The target is a phage-related protein with this sequence: MHTIYFYKDKNGNEPVLDYMRELASQKSKDSRIKLNKLNDYIELLSQHGTRAGEPYMKHLEDEIWELRPLRNRILFIAWLDGSFVLLHHFVKKTQKTPSREIEKAKRELKDLKERGVSDEE

The starting binder is a nanobody (VHH), numbered sequentially along its chain: QVQLVESGGGLVQPGGSLRLSCAASGRTFMLNTINWVRQPPGKGLEWVSGILFSYDIKTYADSVEGRFTIIRDNDKKMVYLQMTSLKTEDTAVYYCARTGGDLDTYDYEGQGTQVTVSS

Modelled complex:
């Protein structure tokens, strides 16, 4: 089993976990399906790490990886002791991951290296 | 694999309360979405509530929101469905289930637990 952490920024925002909570608060069948599929992919990452491979996840560049649940994308990195940190999500509108999302993930990784992960959240 | 066994059904009057139990086993159940689904007499399977166990993130069908509460107990590896303000239309066999591989499908192995709401 690989531990999964959720990135928390300096302001206390948890981009991935907050999105999951938002989906849970919505009353549509579509939101429930999205939430369940997102959780299934996180479970795959926890159980198999990056060995699960495509189509579930893909290496992008440097440390940055991407989970691919339906149209959602979750950028993540490998962390200490075989763990992973989920950084943020976006909705994929094109085949190629936008540069801005990769650059955002790199800024989040830099922040993590400076502050660490929070176990309390 | 996760194995789920439900219990706690019974006969109650309208407006009454009942708590269903779901005993989970297996090493990975904590990362699963655990659901309560029900089958009313002569009807198909209907989703009631779900919980992302590890994150304590809960979802409810519109027909039960405000009346039913899904609850986890990490120490006992249990999920409960606390039902209040029960109505005759809540009469069904209730199953505890994992979310299936396909969209809107559920994997359950138990016989279910009968809930009957009747005057």
């Amino acid at each position: 089993m690989h531990t999964i952490y959720f990135y928390k920024d300096k302001n206390g925002n948890e981009p991935v976990l907050d999105y999951m909570r938002e989906l849970a608060s919505q009353k549509s069948k579509d939101s429930r399906i999205k939430l369940n599929k997102l959780n299934d992919y996180i479970e795959l990452l926890s159980q198999h790490g990056t060995r699960a491979g495509e189509p579930y996840m893909k290496h992008l560049e440097d440390e940055i990886w991407e989970l691919r649940p339906l149209r959602n994308r979750i950028l993540f990195i490998a962390w200490l002791d075989g763990s992973f940190v989920l950084l943020h999500h976006f909705v994929k509108k094109t085949q190629k991951t936008p540069s801005r999302e990769i650059e955002k993930a790199k800024r989040e990784l830099k922040d993590l290296k400076e502050r660490g992960v929070s176990d309390e959240e | 694999q996760v194995q789920l066994v439900e219990s706690g059904g019974g006969l109650v009057q309208p407006g009454g309360s009942l708590r269903l139990s779901c005993a989970a086993s297996g090493r990975t159940f904590m990362l699963n979405t655990i659901n309560w689904v029900r089958q009313p007499p002569g009807k198909g399977l209907e989703w009631v509530s779900g919980i992302l166990f590890s994150y304590d993130i809960k979802t409810y069908a519109d027909s039960v929101e405000g009346r039913f509460t899904i609850i986890r107990d990490n120490d006992k590896k249990m999920v409960y469905l606390q039902m209040t303000s029960l109505k005759t239309e809540d009469t069904a066999v209730y199953y505890c289930a994992r979310t299936g591989g396909d969209l809107d499908t559920y994997d359950y192995e138990g016989q279910g637990t009968q809930v009957t709401v009747s005057s």

All structures and effects on binding below are a model's predictions, plausible perhaps, but never measured.

## Round 1: Tyr55→Gln/Leu103→Asp/Tyr106→Asp

Tyr55, in the binder's CDR2 loop, rests against target Phe6 and Met20. In CDR3, Leu103 touches target Ile33, and Tyr106 hydrogen-bonds to target Arg32.

Predicted affinity decreases relative to the start, and the binder can no longer be placed reliably. Trading three large side chains for more polar ones probably removes too much hydrophobic surface, though their effects cannot be separated.

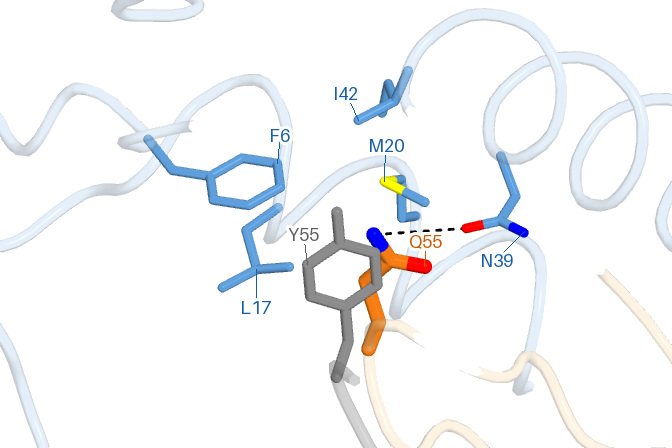
Tyr55→Gln, with the old side chain gray, the new one orange, and target Phe6, Leu17, Met20, Asn39 and Ile42 blue. The close-ups each come from a single predicted structure, whose polar contacts are dashed; the description keeps to bonds found in a majority of the models.

## Round 2: Thr28→His/Thr99→Gln

Thr28 in CDR1 lies against target Gln47, while Thr99, at the base of CDR3, meets target Asn36.

With both replaced, predicted affinity decreases. No dependable pose emerges, perhaps because one or both sites lack room for a longer side chain.

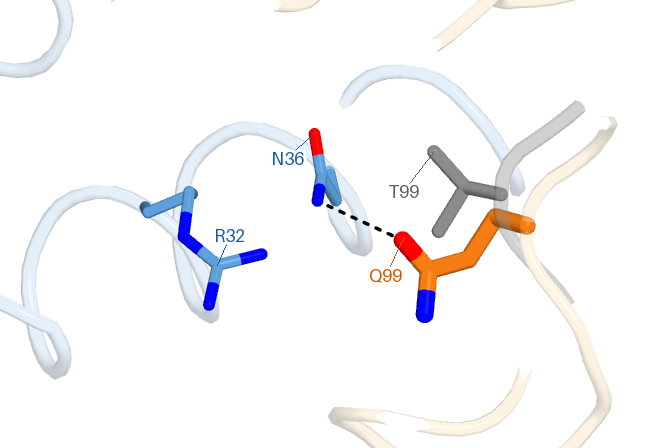
Thr99→Gln beside target Arg32 and Asn36.

## Round 3: Gly101→Ala

This substitution adds a methyl group to CDR3, where Gly101 only grazes target Lys37.

Predicted affinity decreases, leaving the start as the best design so far. The pose is too uncertain for contacts to explain the loss, but alanine may restrict the loop while offering nothing in return.

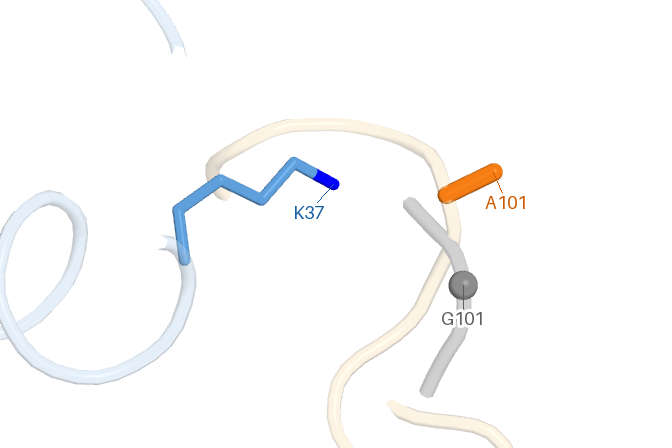
Gly101→Ala near target Lys37.

## Round 4: Tyr55→Trp/Leu103→Gly

The aromatic side chain against target Phe6 and Met20 grows, and the leucine side chain against target Ile33 is removed.

Predicted affinity increases, making this the best design so far. Gly103 forms a backbone hydrogen bond to target Asn36, and binder Asp104 shifts its packing from target Lys29 to Ile33. Trp55 has no consistent contact here. Glycine may let CDR3 settle closer to the target helix, but either substitution could be responsible.

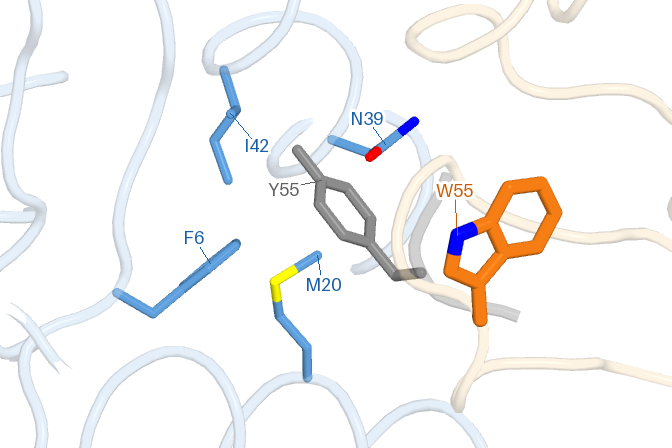
Tyr55→Trp with target Phe6, Met20, Asn39 and Ile42.

## Round 5: Asp102→Gly/Asp104→Ser/Tyr106→Leu

All three sit in CDR3. Asp102 brushes target Ile33 and Lys37, Asp104 touches Ile33 and forms salt bridges with target Lys29 and Arg32, and Tyr106 hydrogen-bonds to target Arg32 and Asn36.

Predicted affinity is essentially unchanged, so the round 4 design stays. Ser104 and Leu106 find no lasting partners, but the Gly102 backbone bonds to target Lys37. In CDR2, Ser54 gains a hydrogen bond to target Glu43, and Trp55 reaches target Ile42. These gains plausibly offset the losses.

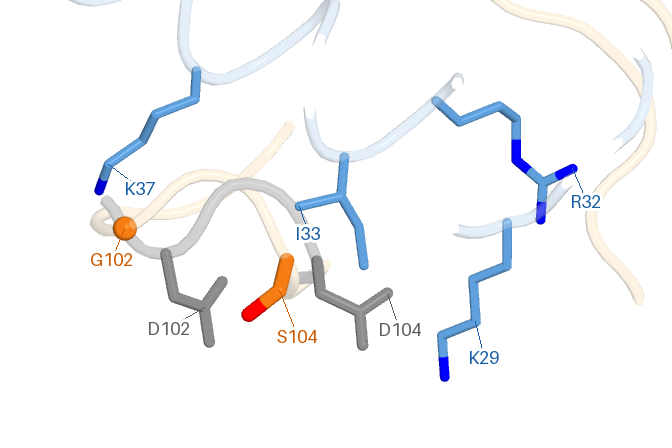
Asp104→Ser and Asp102→Gly with target Lys29, Arg32, Ile33 and Lys37.

## Round 6: Tyr106→Gln

Here Tyr106, the hydrogen-bond partner of target Arg32 and Asn36, changes alone.

The result is a large decrease in predicted affinity, with no trustworthy pose. Glutamine can also form hydrogen bonds, whereas the leucine tolerated in round 5 cannot do so with its side chain. That suggests nonpolar bulk matters more here.

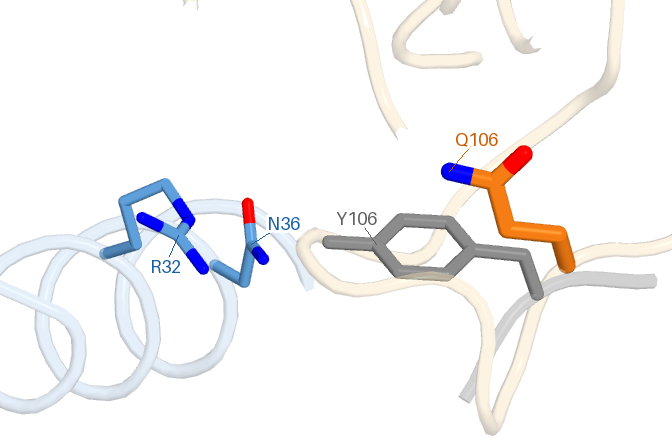
Tyr106→Gln next to target Arg32 and Asn36.

## Round 7: Leu52→Ser

Leu52 in CDR2 nestles against Leu35 and Asn39, one turn apart on a target helix.

Serine decreases predicted affinity. It scarcely reaches target Asn39 and loses Leu35, although binder Leu31 picks up target Gln47. A small polar side chain probably leaves this hydrophobic spot poorly covered.

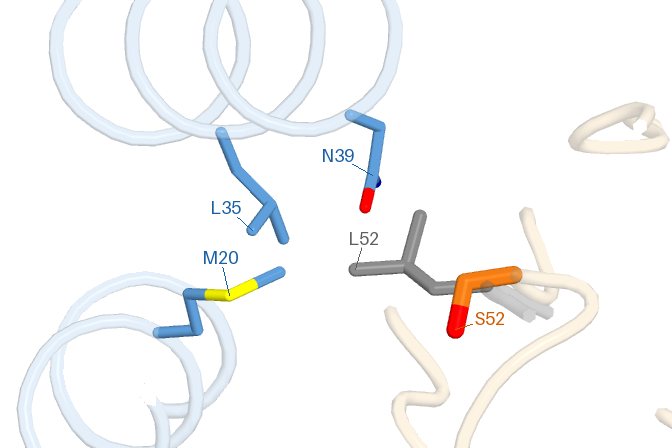
Leu52→Ser with target Met20, Leu35 and Asn39.

## Round 8: Asn32→Tyr/Phe53→Pro/Thr105→Glu

Asn32 in CDR1 lightly touches target Glu43 and Gln47, Phe53 in CDR2 leans on target Ile42, and Thr105 in CDR3 has no regular partner.

Together the substitutions decrease predicted affinity. Pro53 meets target Asn39, while Tyr32 and Glu105 make no lasting contact. Binder Leu31, Trp55 and Ile57 gain packing, but Gly103 loses its hydrogen bond to target Asn36. That loss, or proline's constraint on CDR2, may outweigh the gains.

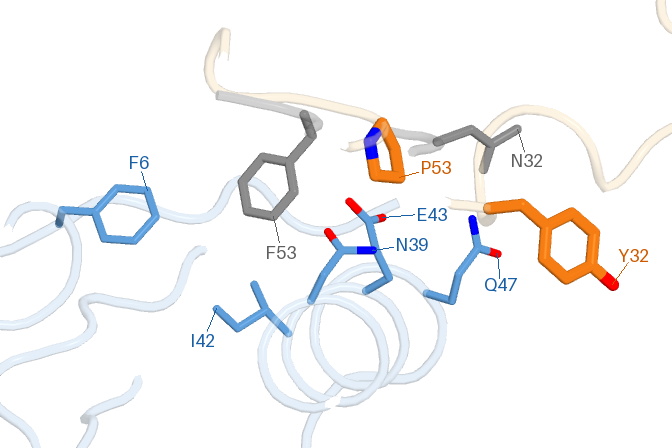
Phe53→Pro and Asn32→Tyr with target Phe6, Asn39, Ile42, Glu43 and Gln47.

## Round 9: Thr59→Glu/Thr99→Tyr

Thr59, just past CDR2, sits against target Ala24, and Thr99 against target Asn36.

Predicted affinity decreases sharply, and the binder's placement becomes uncertain. As in round 2, crowding at position 99 is possible, but so is a penalty for the new charge at 59.

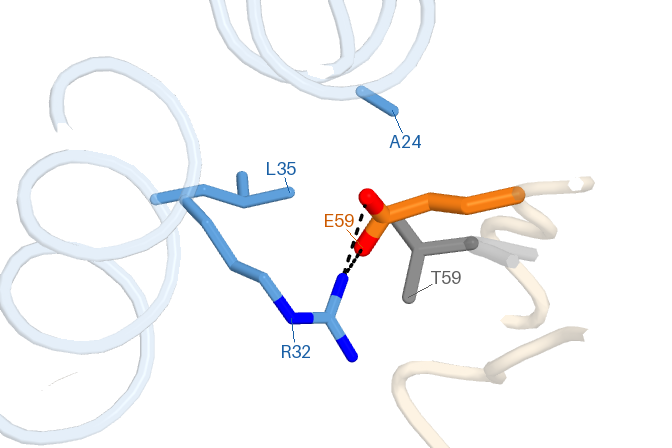
Thr59→Glu near target Ala24, Arg32 and Leu35.

## Round 10: Met30→Ser/Gly101→Lys/Tyr106→Phe

Met30 in CDR1 has no stable target contact. Gly101 now makes a backbone hydrogen bond to target Lys37, and Tyr106 bonds to target Arg32 and Asn36.

This combination increases predicted affinity and replaces round 4 as the best design so far. Ser30 remains unengaged, Lys101 keeps the backbone bond, and Phe106 only skims target Arg32. These contacts do not explain the gain, but the tyrosine hydroxyl appears dispensable.

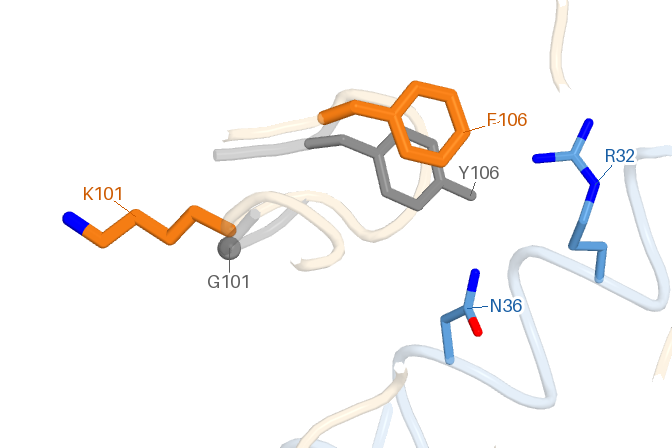
Gly101→Lys and Tyr106→Phe with target Arg32 and Asn36.

## Round 11: Leu31→Ile/Thr33→Asp/Trp55→Tyr

All three binder residues hydrogen-bond to target Asn39, Leu31 through its backbone. Leu31, in CDR1, also touches target Met1, Glu43 and Gln47, while Trp55 now lies among target Ile4, Phe6, Met20 and Ile42.

Predicted affinity decreases substantially. Ile31 and Tyr55 lose their hold, and Asp33 only brushes target Asn39 and Glu43, although binder Phe53 and Ile57 gain contacts. Likely costs include the lost hydrogen bonds, poorer hydrophobic packing and repulsion between binder Asp33 and target Glu43.

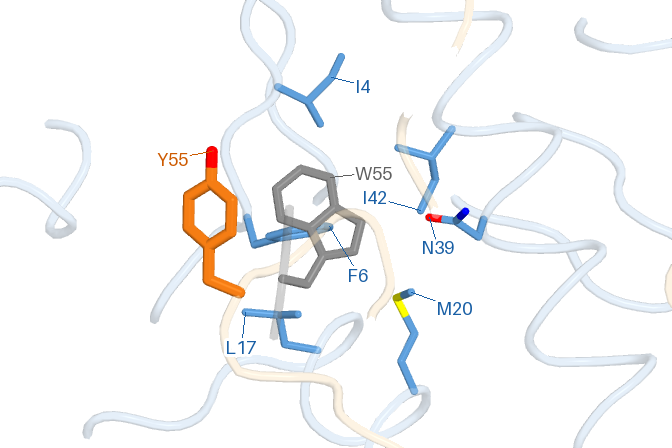
Trp55→Tyr among target Ile4, Phe6, Leu17, Met20, Asn39 and Ile42.

## Round 12: Trp55→Arg/Gly100→Ser/Asp104→Thr

Trp55 covers the hydrophobic patch where the target strand carrying Ile4 and Phe6 meets the helices. In CDR3, Gly100 grazes target Asp40, and Asp104 pairs with target Lys29 and touches Ile33.

A steep decrease in predicted affinity follows, without a reliable pose. Placing charged arginine on a nonpolar patch is a likely cause, though the other substitutions may contribute.

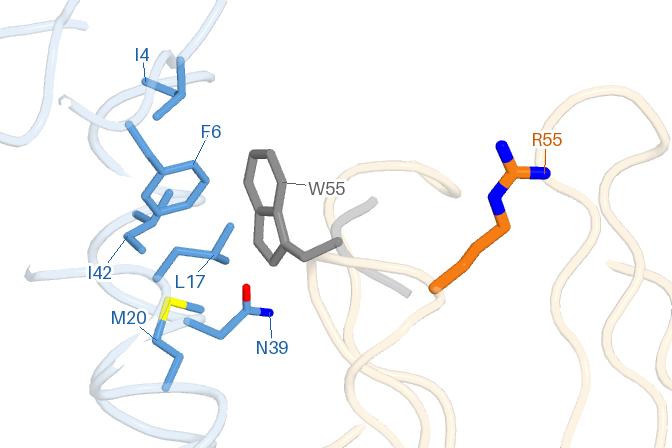
Trp55→Arg, with the variant overlaid on the earlier design's pose, near target Ile4, Phe6, Met20 and Ile42.

## Round 13: Ile57→Leu/Gly103→Met

Ile57 in CDR2 contacts target Met20, and Gly103 supplies its backbone hydrogen bond to target Asn36.

Predicted affinity decreases greatly, even though both new side chains touch more residues. Leu57 reaches target Met20 and Arg21, and Met103 spreads over target Ile33, Asn36, Lys37 and Asp40. However, the backbone bonds from binder positions 101 and 103 both disappear, suggesting that methionine props CDR3 away from the helix.

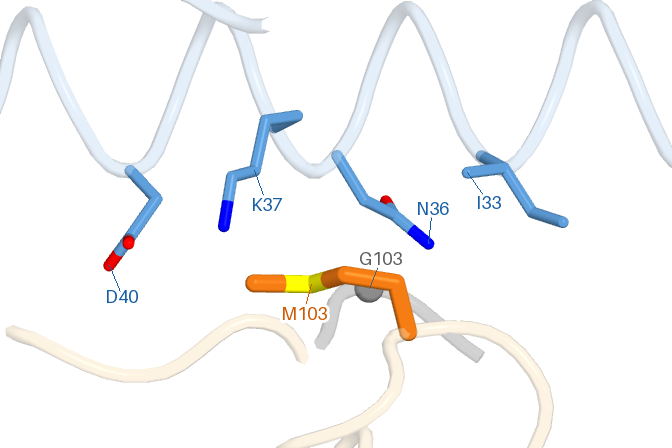
Gly103→Met with target Ile33, Asn36, Lys37 and Asp40.

## Round 14: Lys101→Ile

Binder Lys101 engages target Lys37 through a backbone hydrogen bond.

With isoleucine, predicted affinity decreases. The bond survives, so the contacts offer no explanation. Since alanine also fared poorly, this loop position may disfavor nonpolar side chains.

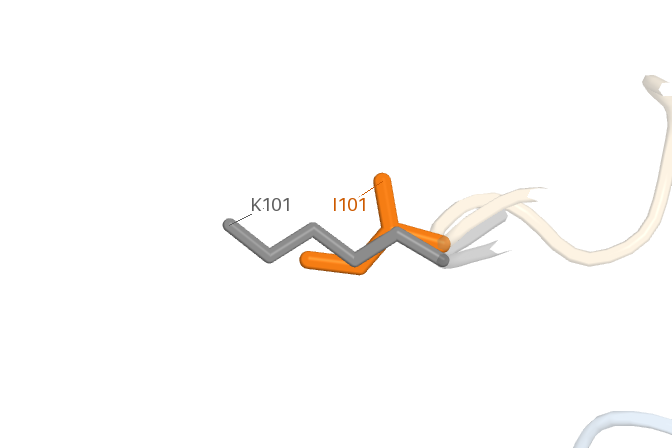
Lys101→Ile, with no target residue close enough to be drawn.

## Round 15: Asn32→Tyr/Ile57→Trp

Binder Asn32 now has a backbone hydrogen bond to target Glu43, and Ile57 rests on target Met20.

Predicted affinity decreases markedly, and no convincing pose is found. Tryptophan may be too large to fit against the helix, although Tyr32, also present in round 8, could share the blame.

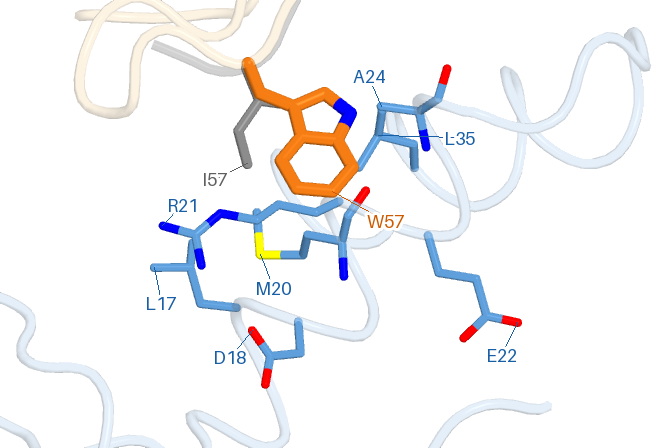
Ile57→Trp, with the variant overlaid on the earlier design's pose, near target Leu17, Met20, Arg21, Ala24 and Leu35.

## Round 16: Phe106→Asp

Phe106, late in CDR3, makes only glancing contact with target Arg32.

Replacing it strongly decreases predicted affinity, despite a new salt bridge from Asp106 to target Lys29 and new packing between binder Asn32 and target Glu43. As in round 6, nonpolar bulk seems important, perhaps because it supports the shape of CDR3.

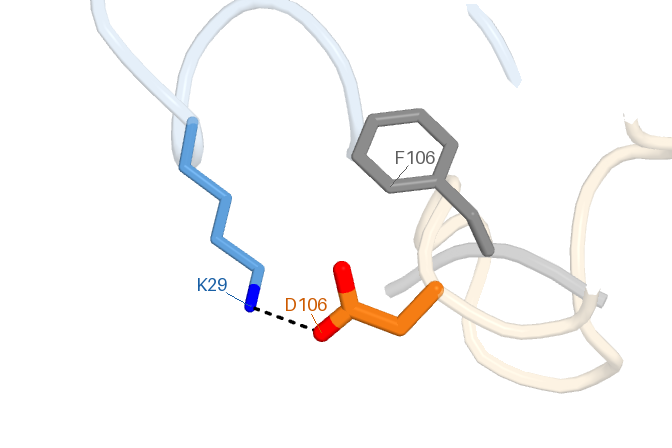
Phe106→Asp beside target Lys29, with the old binder overlaid on the new pose.

## Round 17: Thr33→Ser

Thr33, at the end of CDR1, hydrogen-bonds to target Asn39. Serine keeps the hydroxyl and drops the methyl group.

Predicted affinity decreases, and Ser33 retains only a faint contact with that asparagine. Threonine's branch probably holds the hydroxyl in position for bonding.

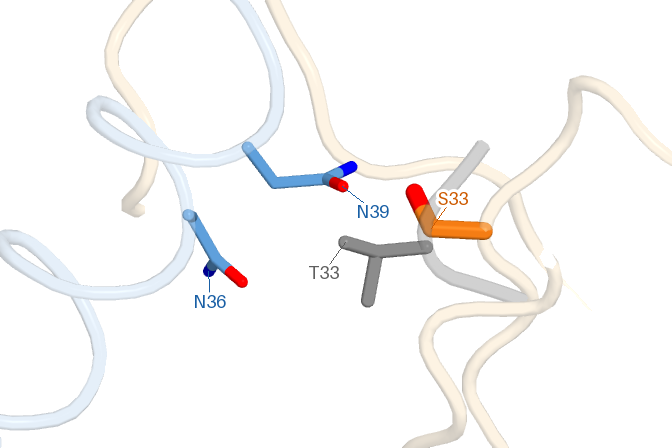
Thr33→Ser with target Asn36 and Asn39.

## Round 18: Ser54→Arg

In the round 10 design, still the best so far, Ser54 in CDR2 has no consistent target contact.

Predicted affinity increases, and the substitution is kept. Arg54 forms a salt bridge with target Glu43 and a hydrogen bond to target Ser46, while binder Asn32 gains packing against Glu43. Arginine's length and positive charge likely let it engage a part of the helix that serine struggles to reach.

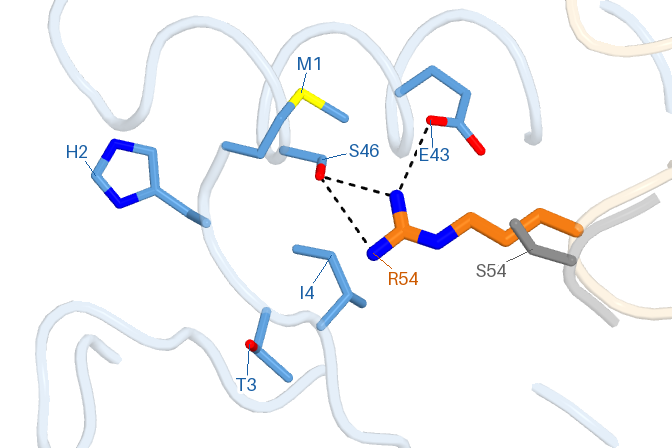
Ser54→Arg with target Met1, His2, Thr3, Ile4, Glu43 and Ser46.

## What the predictions favor

The round 18 design ranks best overall, with a confidently modelled interface and much higher predicted affinity than the start. It carries Met30→Ser/Ser54→Arg/Tyr55→Trp/Gly101→Lys/Leu103→Gly/Tyr106→Phe.

Its sequence is: QVQLVESGGGLVQPGGSLRLSCAASGRTFSLNTINWVRQPPGKGLEWVSGILFRWDIKTYADSVEGRFTIIRDNDKKMVYLQMTSLKTEDTAVYYCARTGKDGDTFDYEGQGTQVTVSS

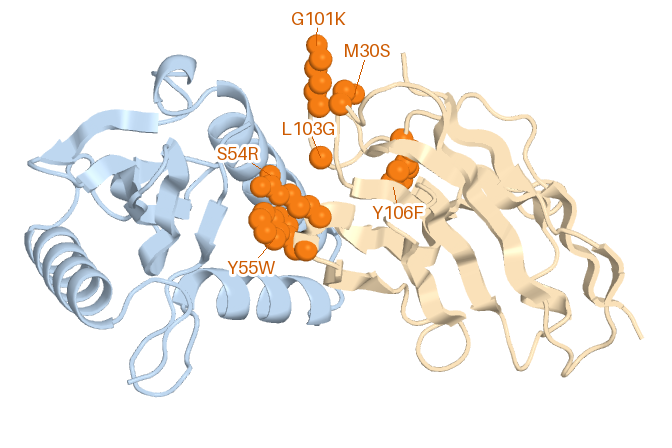
The whole final complex, with the target pale blue, the binder pale orange and side chains that differ from the start as orange spheres.

In CDR2, the predictions favor hydrophobic side chains: Trp55 on target Ile4, Phe6 and Ile42, Leu52 on target Leu35, and Ile57 on target Met20. Beside them, a long, positive Arg54 suits target Glu43 and Ser46. Threonine is preferred over serine at binder position 33, near target Asn39.

In CDR3, they favor a backbone that hydrogen-bonds to target Asn36 and Lys37, with glycine at 103, lysine at 101 and a large, mostly nonpolar residue at 106. The framework also takes part, with Trp47 on target Arg32, and Asp62 and Glu65 at target Lys27, though these positions are untested.

Single substitutions argue against serine at binder positions 33 and 52, alanine or isoleucine at 101, and glutamine or aspartate at 106. Combined substitutions suggest, less firmly, avoiding charge at 55 and extra bulk at 32, 57, 59, 99 and 103, especially where added packing costs CDR3 its backbone hydrogen bonds.